Designing a minibinder against a Polymorphobacter host attachment family protein

A surface that mixes hydrocarbon, backbone and charge asks a binder to do several kinds of chemistry at once. Covering nonpolar side chains is favorable, but any polar group buried along with them gives up water and needs a new partner. Our target, a host attachment family protein from Polymorphobacter, poses this problem where its strands, a helix and a glycine-rich loop meet. The starting binder is a helical protein of 90 residues. All structures and binding outcomes here are computed predictions, with no affinity measurements behind them.

Target sequence: MQLAHGTIVAVADGEKLTLYRNGGSDSAPQLTAIGTPGVGNDNIASGGRHHSSSANPDDSQLVEDGHAGAVASLINKMALEGEIDALVVVAPPKTLGELRKHWHKVTEGKITGEVGKEMTGASVADIAAMLAKA

Starting binder sequence: SLEKERVLKLAEKLVDAVKEELERRGRNPGSYLEEQKEQFKQIIESTKDKQDIYKTVKLAMAFIIYSLLASEEMGKRFKEFLKEVREVLQ

Structure prediction before any mutation:
């Protein structure tokens, strides 16, 4: 997979999101992190005011579904404001499926690739190497 | 460079404003916002092109504001921040 200069790479799972920007060329990508995950209920998934109780056995599933909606809303806003020219989404298949439910049409038009892998713990070098083979 | 130092100070000032507003609302960002200041430093120091500095700093700040504290007042401060960064990088 080739990454045009300025491509945004969103690496997400059910709890985390990291955004990278390619400041390099297609043939020599250089990914710079531009957003790192928060921890606890103050991250983008919960909005800080809508905490789920840990006593509910389905809390982890509900958090993941809400997180995908929040991730998509953030990326949609950036796309609608003209901040994204090209987008690659890297996430486990379930997270990709949830994200697809929430993409704005403008965001969908910017997606140049999707990879169904959990890479939120991976290094920048590992992400770049994986994308080169995808 | 002096321009990079000024951009970093502008970013740190806005991050501090986000932190203060979160705390006024009874929210605790923990160490997250201080970690984001270090991320801004790394972005600014590692990026050579001024347009790339501007675009990358803009996206990183948008991430913080839109993910943690979307409000009309923070939107206005974000636009002011962007204007100031552009003026420094001219």
């Amino acid at each position: 997979m080739q990454l045009a200069h300025g491509t945004i790479v969103a690496v997400a799972d059910g709890e985390k999101l990291t955004l990278y920007r390619n400041g390099g060329s297609d043939s020599a990508p250089q990914l710079t992190a531009i957003g790192t995950p928060g921890v606890g209920n103050d991250n983008i998934a919960s909005g800080g005011r809508h905490h789920s109780s840990s006593a509910n056995p389905d809390d982890s599933q509900l958090v993941e579904d809400g997180h995908a909606g929040a991730v998509a809303s953030l990326i949609n806003k950036m796309a609608l404001e003209g901040e994204i020219d090209a987008l690659v989404v890297v996430a486990p298949p379930k997270t990709l499926g949830e994200l697809r439910k929430h993409w704005h049409k403008v965001t969908e038009g910017k997606i140049t690739g999707e990879v169904g892998k959990e890479m939120t713990g991976a290094s920048v070098a590992d992400i770049a190497a994986m994308l080169a083979k995808a | 460079s002096l321009e990079k130092e000024r951009v970093l100070k502008l970013a740190e000032k806005l991050v501090d404003a986000v932190k203060e507003e979160l705390e006024r609302r009874g929210r605790n960002p923990g160490s997250y916002l201080e970690e984001q200041k270090e991320q801004f430093k790394q972005i600014i120091e590692s990026t050579k092109d001024k347009q790339d500095i501007y675009k990358t700093v803009k996206l990183a700040m948008a991430f913080i504001i839109y993910s943690l504290l979307a409000s009309e007042e923070m939107g206005k401060r974000f636009k002011e921040f962007l204007k100031e960064v552009r003026e420094v990088l001219q």

At the outset, the binder's third helix lays L59, F63 and Y66 over a patch that includes target L19, I34, L74 and M78. Binder D52 and K58 form salt bridges with target R21 and E83, respectively. From the second helix, binder Y32 reaches the stretch of target from T36 to G38. Each variant changes the binder and is compared with the running best, initially this starting design.

1. L59→H makes predicted binding much weaker. The leucine, on the third helix, rests against target I34, M78 and E83, whereas the histidine variant cannot be placed on the target with any confidence. There are thus no new contacts to interpret, but a polar ring is plausibly a poor substitute for hydrocarbon beside isoleucine and methionine. L59 stays.

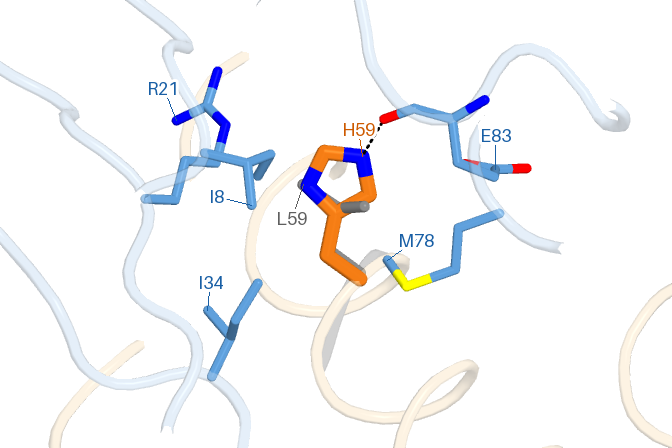
L59→H near target I8, R21, I34, M78 and E83, with the old side chain in gray, the new one in orange and target residues in blue. Each close-up shows one of several predicted models, with close polar atoms joined by dashes; the description keeps to bonds found in a majority of the models.

2. R27→S is predicted to be neutral. This loop arginine only grazes target G47 and G48, and the shorter serine makes no lasting contact. Giving up so marginal an interaction apparently costs little, even though a positive charge goes with it. The starting design remains the running best.

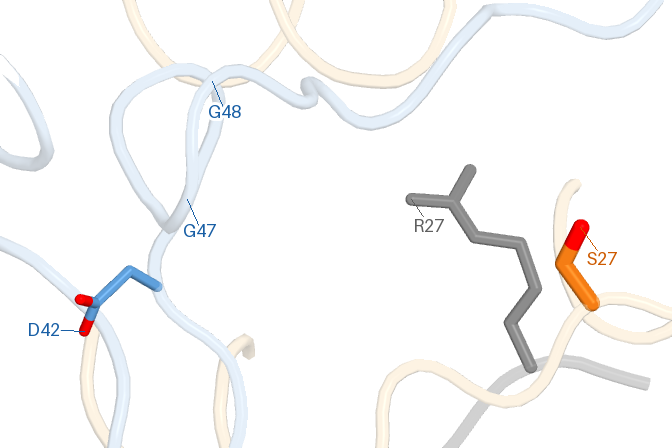
R27→S with target D42, G47 and G48.

3. A60→K is predicted to improve binding greatly. The alanine, on the third helix, simply touches target I34. Lysine keeps that contact and adds a hydrogen bond to the I34 backbone. This suits its construction: a hydrocarbon stem can lie along a nonpolar neighbor while the terminal amino group donates to a carbonyl.

Elsewhere, binder Y32 gains a hydrogen bond to the target G38 backbone and binder F63 reaches I34, while binder Q39 loses touch with I34 and binder L59 with target E83. The benefit may therefore include a better seating of the whole interface. This variant becomes the running best.

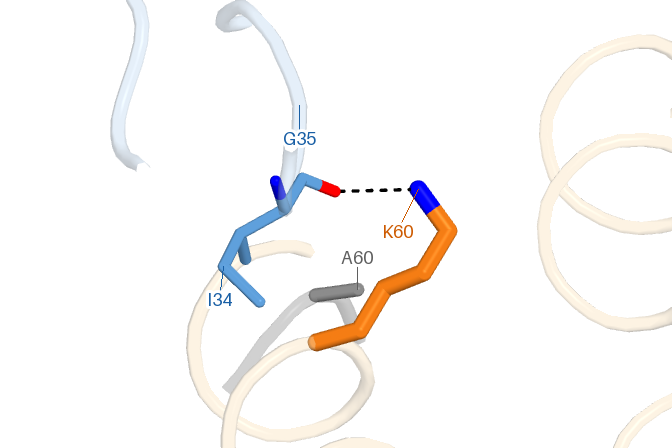
A60→K beside target I34 and G35.

4. With Y32→T, the binder is far less likely to bind, by the model. Tyrosine extends from the second helix to cover target P37 and G38 and hydrogen-bond to the backbone of T36 and G38. Threonine replaces all this with a touch on target V39. It too has a hydroxyl, but presumably lacks the reach to deliver it and the flat ring to cover the loop. Y32 is retained.

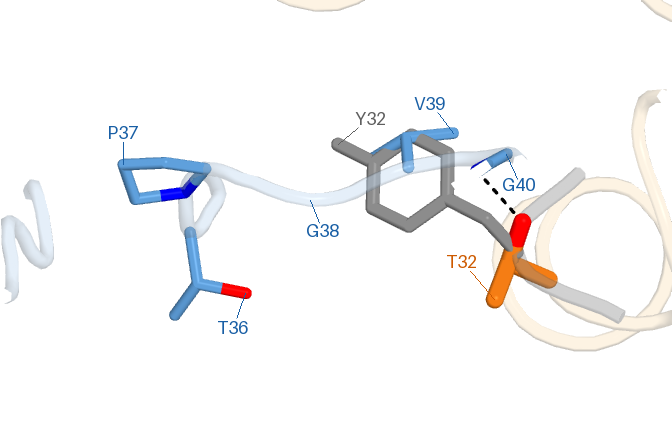
Y32→T next to target T36, P37, G38, V39 and G40.

5. K60→F is predicted to be strongly deleterious. Lysine touches target I34 and bonds to its backbone; with phenylalanine, the model finds no reliable arrangement of the complex. The ring cannot donate that hydrogen bond and may be too bulky for the space, although we cannot separate these explanations. The running best keeps K60.

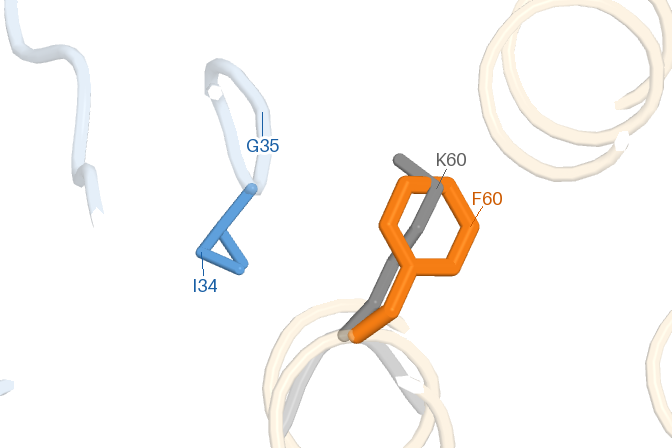
K60→F near target I34 and G35, with the variant laid onto the earlier design's pose.

6. A62→V is predicted to impair binding. Both side chains contact target E83 from the third helix, so the difference shows up farther along: binder Y66 loses target M78, and binder S67 loses target L74. Valine branches close to the backbone, and its extra bulk may hold the helix slightly away from the target. The mutation is discarded.

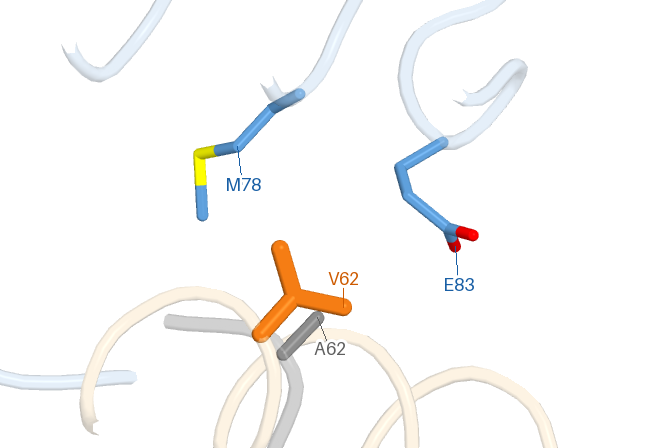
A62→V with target M78 and E83.

7. For F63→Y, predicted binding is much weaker. The phenylalanine occupies the middle of the site, among target L19, I34, G35, T36, P37, L74 and M78. Tyrosine adds a hydrogen bond to the T36 backbone but lets go of I34, P37 and M78. Binder Y32 also loses its bond to target G38, while binder L59 regains target E83.

The hydroxyl probably forces the ring into a poorer fit and is costly to remove from water. A new hydrogen bond need not repay such costs, and this one is not carried forward.

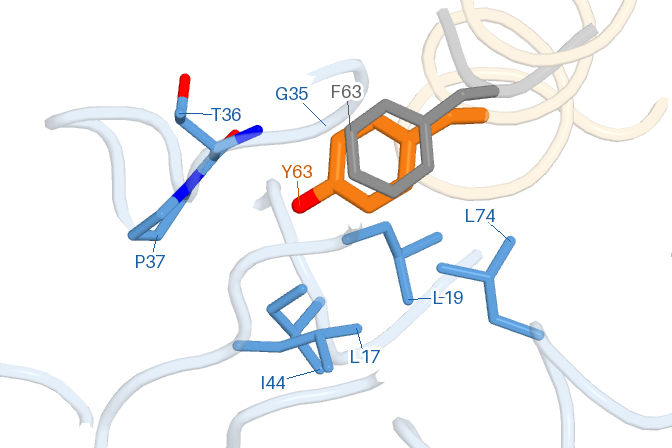
F63→Y among target L17, L19, G35, T36, P37, I44 and L74.

8. A62→G is predicted to impair binding severely. Removing the alanine methyl group ends steady contact with target E83, and the binder shifts. Binder K58 loses its salt bridge to E83, Y32 its bond to target G38, and F63 its contact with target I34. Binder L59 and L68 pick up target E83 and N43, respectively, evidently without compensating.

Glycine may both leave a gap and loosen the helix. Together with the valine result, this suggests that alanine is a close fit, and A62 stays.

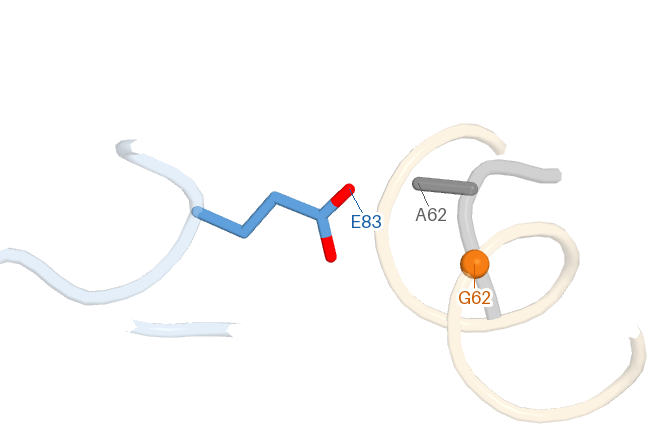
A62→G opposite target E83.

9. K60→L leaves the design much less likely to bind, by the model. Leucine still lies against target I34 but cannot bond to its backbone, and the binder settles in a different position. Binder Q39 gains a hydrogen bond to the target A33 backbone, but binder Y32 loses its bonds to target T36 and G38 and its contact with P37.

Alanine, phenylalanine and leucine all fare far worse than lysine in the predictions. The simplest inference is that position 60 benefits from a slender side chain ending in a donor, so lysine is kept.

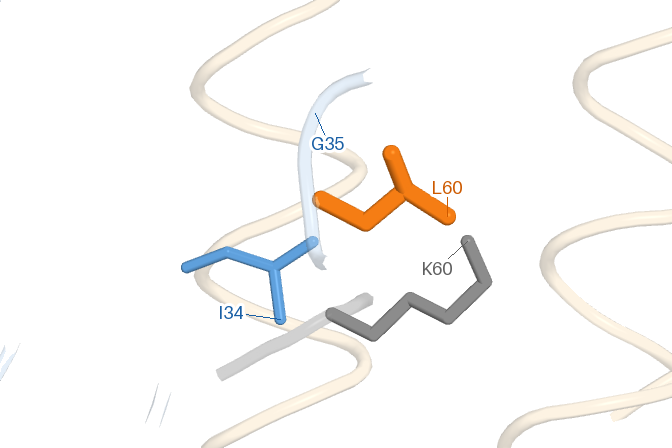
K60→L alongside target I34 and G35.

10. F63→L is predicted to be beneficial. Leucine preserves the ring's contacts with target L19, G35, T36, P37 and M78, while giving up I34 and L74. One helical turn away, binder S67 now meets target P37 and hydrogen-bonds to the G38 backbone. Binder I43 loses contact with target T32, and binder T56 loses a hydrogen bond to target R21.

A smaller nonpolar side chain may let the helix settle closer to the loop, which would also fit the poor result with the larger tyrosine. The running best is now A60→K/F63→L.

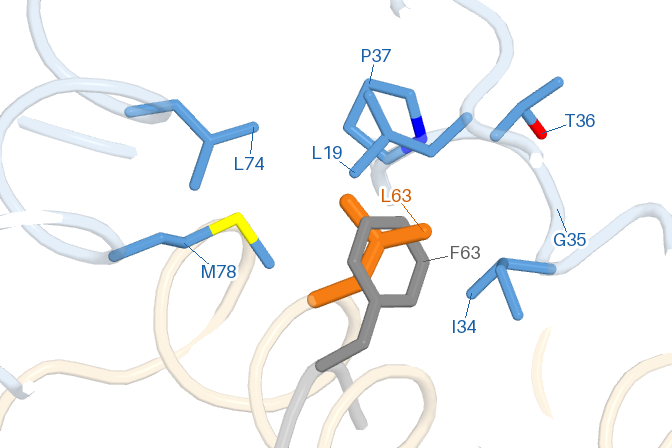
F63→L surrounded by target L19, I34, G35, T36, P37, L74 and M78.

11. E3→W leaves predicted binding essentially unchanged. The position is near the start of the first helix, and neither residue has a persistent contact with the target. Tryptophan offers a large surface for burial, but there is no partner here to use it. The mutation is not adopted.

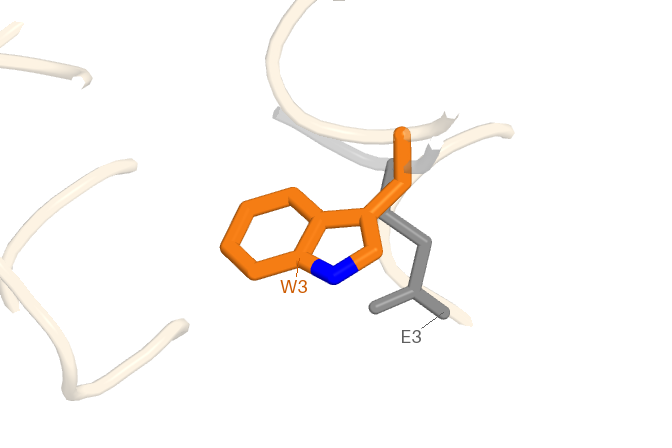
E3→W, with no target residue close enough to be drawn.

12. Y66→H is about as likely to bind as the running best, by the model. Tyrosine lies across target K77, M78 and E81 on the target's helix. Histidine keeps K77, loses M78, and hydrogen-bonds to target E81 and E83. Meanwhile, binder K58 loses its contact and salt bridge with E83. The gains and losses seem to cancel, and Y66 remains.

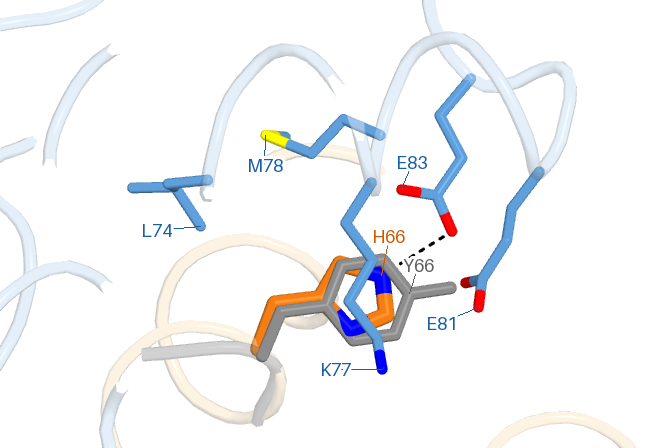
Y66→H facing target L74, K77, M78, E81 and E83.

13. R25→L has little effect on predicted binding. Neither the arginine nor the leucine engages the target consistently from this position on the first helix. Exchanging charge for hydrocarbon therefore gives the interface nothing obvious, and the running best is unchanged.

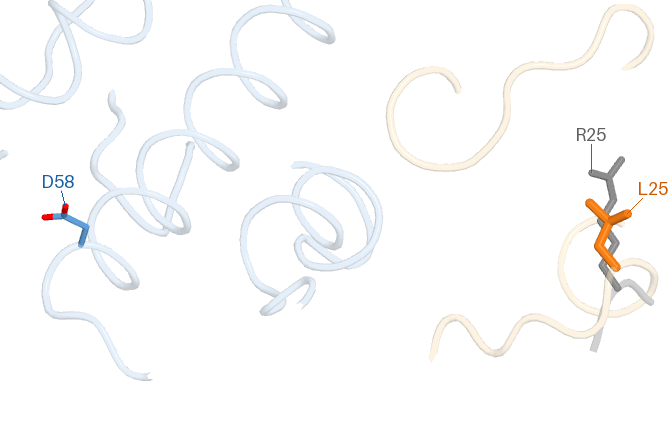
R25→L shown with target D58.

14. A70→K is predicted to be neutral. The alanine sits in the loop after the third helix without steady target contact, and the longer lysine finds none either. The same substitution at position 60 has a backbone acceptor within reach, which probably explains the difference. A70 is retained.

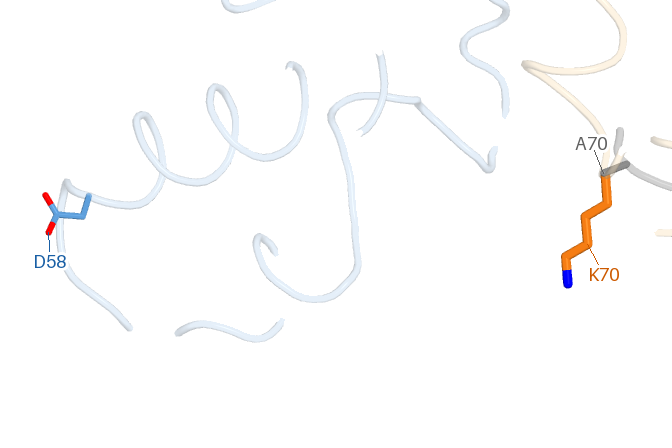
A70→K shown with target D58.

15. Predicted binding is weaker with Y66→V. Valine touches target L74 and K77 but no longer spans to M78 and E81. Binder L63 also picks up L74, without restoring the result. Since histidine loses M78 at little overall cost, the trouble may be valine's inability to reach E81, or its short, branched shape. Tyrosine stays.

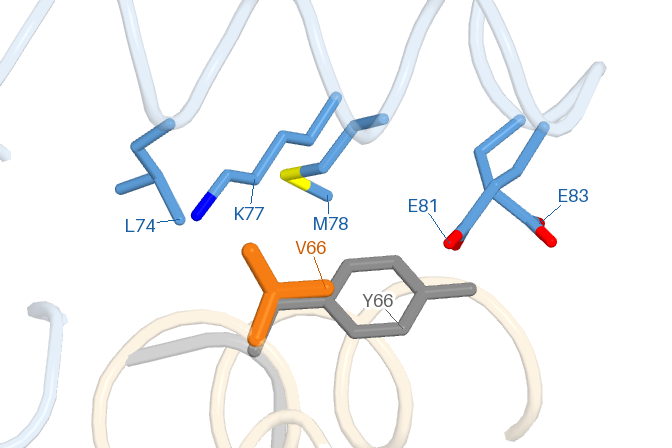
Y66→V opposite target L74, K77, M78, E81 and E83.

16. L68→K is predicted to be deleterious. Leucine, at the end of the third helix, touches target G38. Lysine keeps that contact, bonds to the G38 backbone and forms a salt bridge with target D42. However, binder A62 loses target E83, L63 loses target L19, and Y66 trades target E81 for L74.

The new polar interactions may draw the helix out of its preferred seat, and salt bridges often yield little when water competes for both partners. L68 is kept.

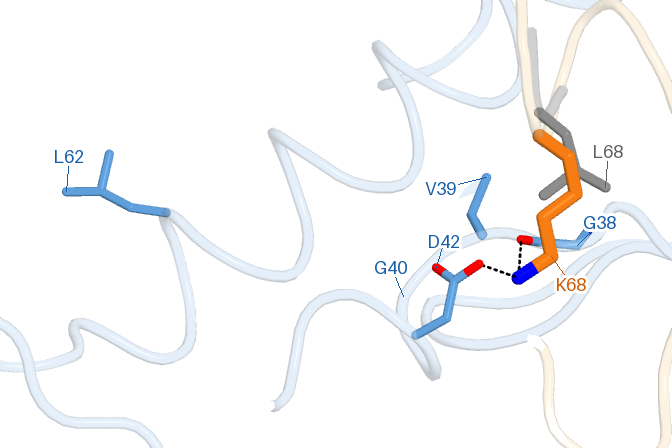
L68→K near target G38, V39, G40, D42 and L62.

17. Y66→F makes no appreciable difference to predicted binding. Phenylalanine covers target K77, M78 and E81 just as tyrosine does, so the hydroxyl appears dispensable. All the rings tested here perform similarly, suggesting that reach and flat shape matter more than polarity. With no clear gain, the running best keeps Y66.

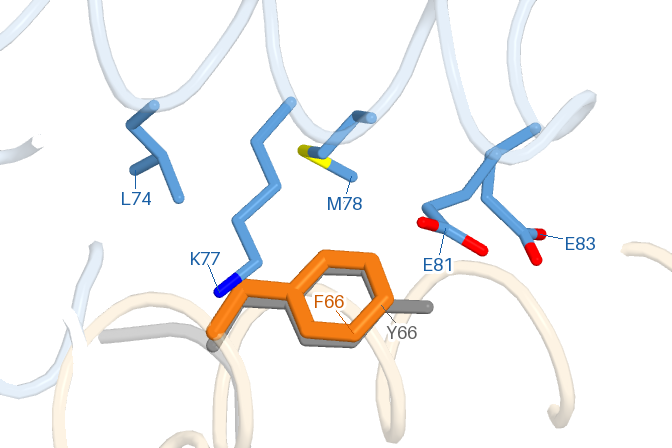
Y66→F across from target L74, K77, M78, E81 and E83.

18. With A70→R, predicted binding is about the same. Unlike alanine, arginine reaches from this loop to touch target I44. Such a peripheral contact may barely repay the cost of restraining a long, flexible side chain. The mutation is not carried forward.

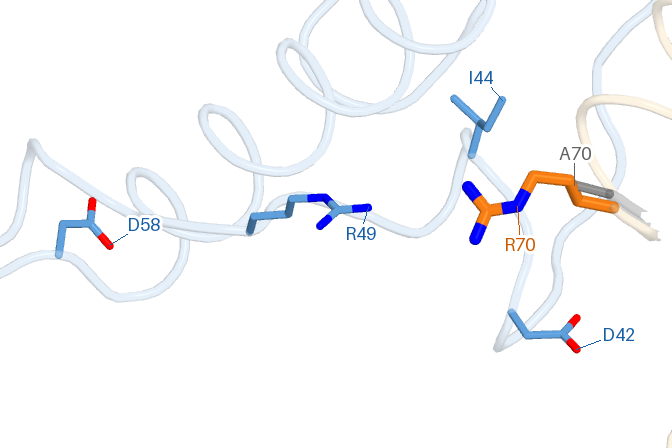
A70→R with target D42, I44, R49 and D58.

19. K55→Y is predicted to be neutral. The lysine, on the third helix, rests against target R21, while tyrosine only brushes it. Removing a positive charge beside arginine might seem helpful, but any such relief may be offset by the looser contact. K55 stays.

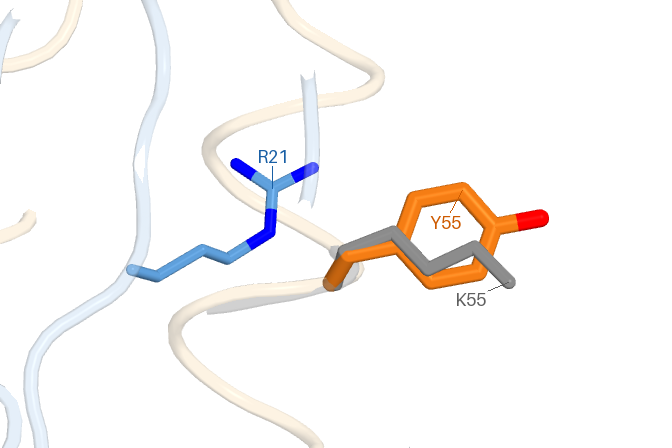
K55→Y beside target R21.

The best design overall is A60→K/F63→L. Its predicted binding is much stronger than that of the starting design, and its interface is modelled with confidence.

Final binder sequence: SLEKERVLKLAEKLVDAVKEELERRGRNPGSYLEEQKEQFKQIIESTKDKQDIYKTVKLKMALIIYSLLASEEMGKRFKEFLKEVREVLQ

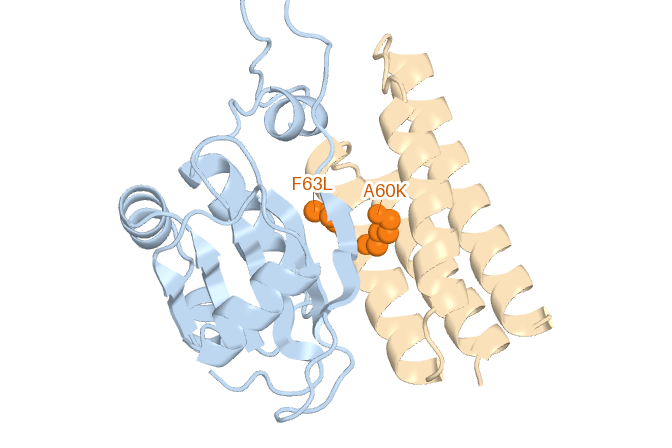
The whole final complex, with the target in pale blue, the binder in pale orange and the side chains that differ from the start as orange spheres.

For this target, the predictions favor a closely fitted nonpolar center bordered by hydrogen bonds to the target's backbone. In the center, binder position 59 does well with leucine against target I8 and I34. Position 63 prefers leucine to phenylalanine among target L19, P37 and M78. Along the border, the model favors lysine at binder position 60, bonding to target I34, and tyrosine at position 32, covering target P37 and bonding to T36 and G38.

Toward the target's helix, the predictions favor alanine at binder position 62 beside target E83, and a ring at position 66 long enough to reach target E81. Leucine is preferred to lysine at binder position 68. The final model also includes the backbone bond from binder S67 to target G38, and salt bridges from binder D52 and K58 to target R21 and E83, though none of these binder residues is tested by mutation.

The changes to avoid, by the model, are polar rings at binder positions 59 and 63, purely nonpolar side chains at 60, short branched ones at 32 and 66, and either glycine or valine at 62. The substitutions tried at positions 3, 25, 27, 55 and 70 offer little either way. Throughout, the predictions favor a new polar contact only when the surrounding fit largely survives it.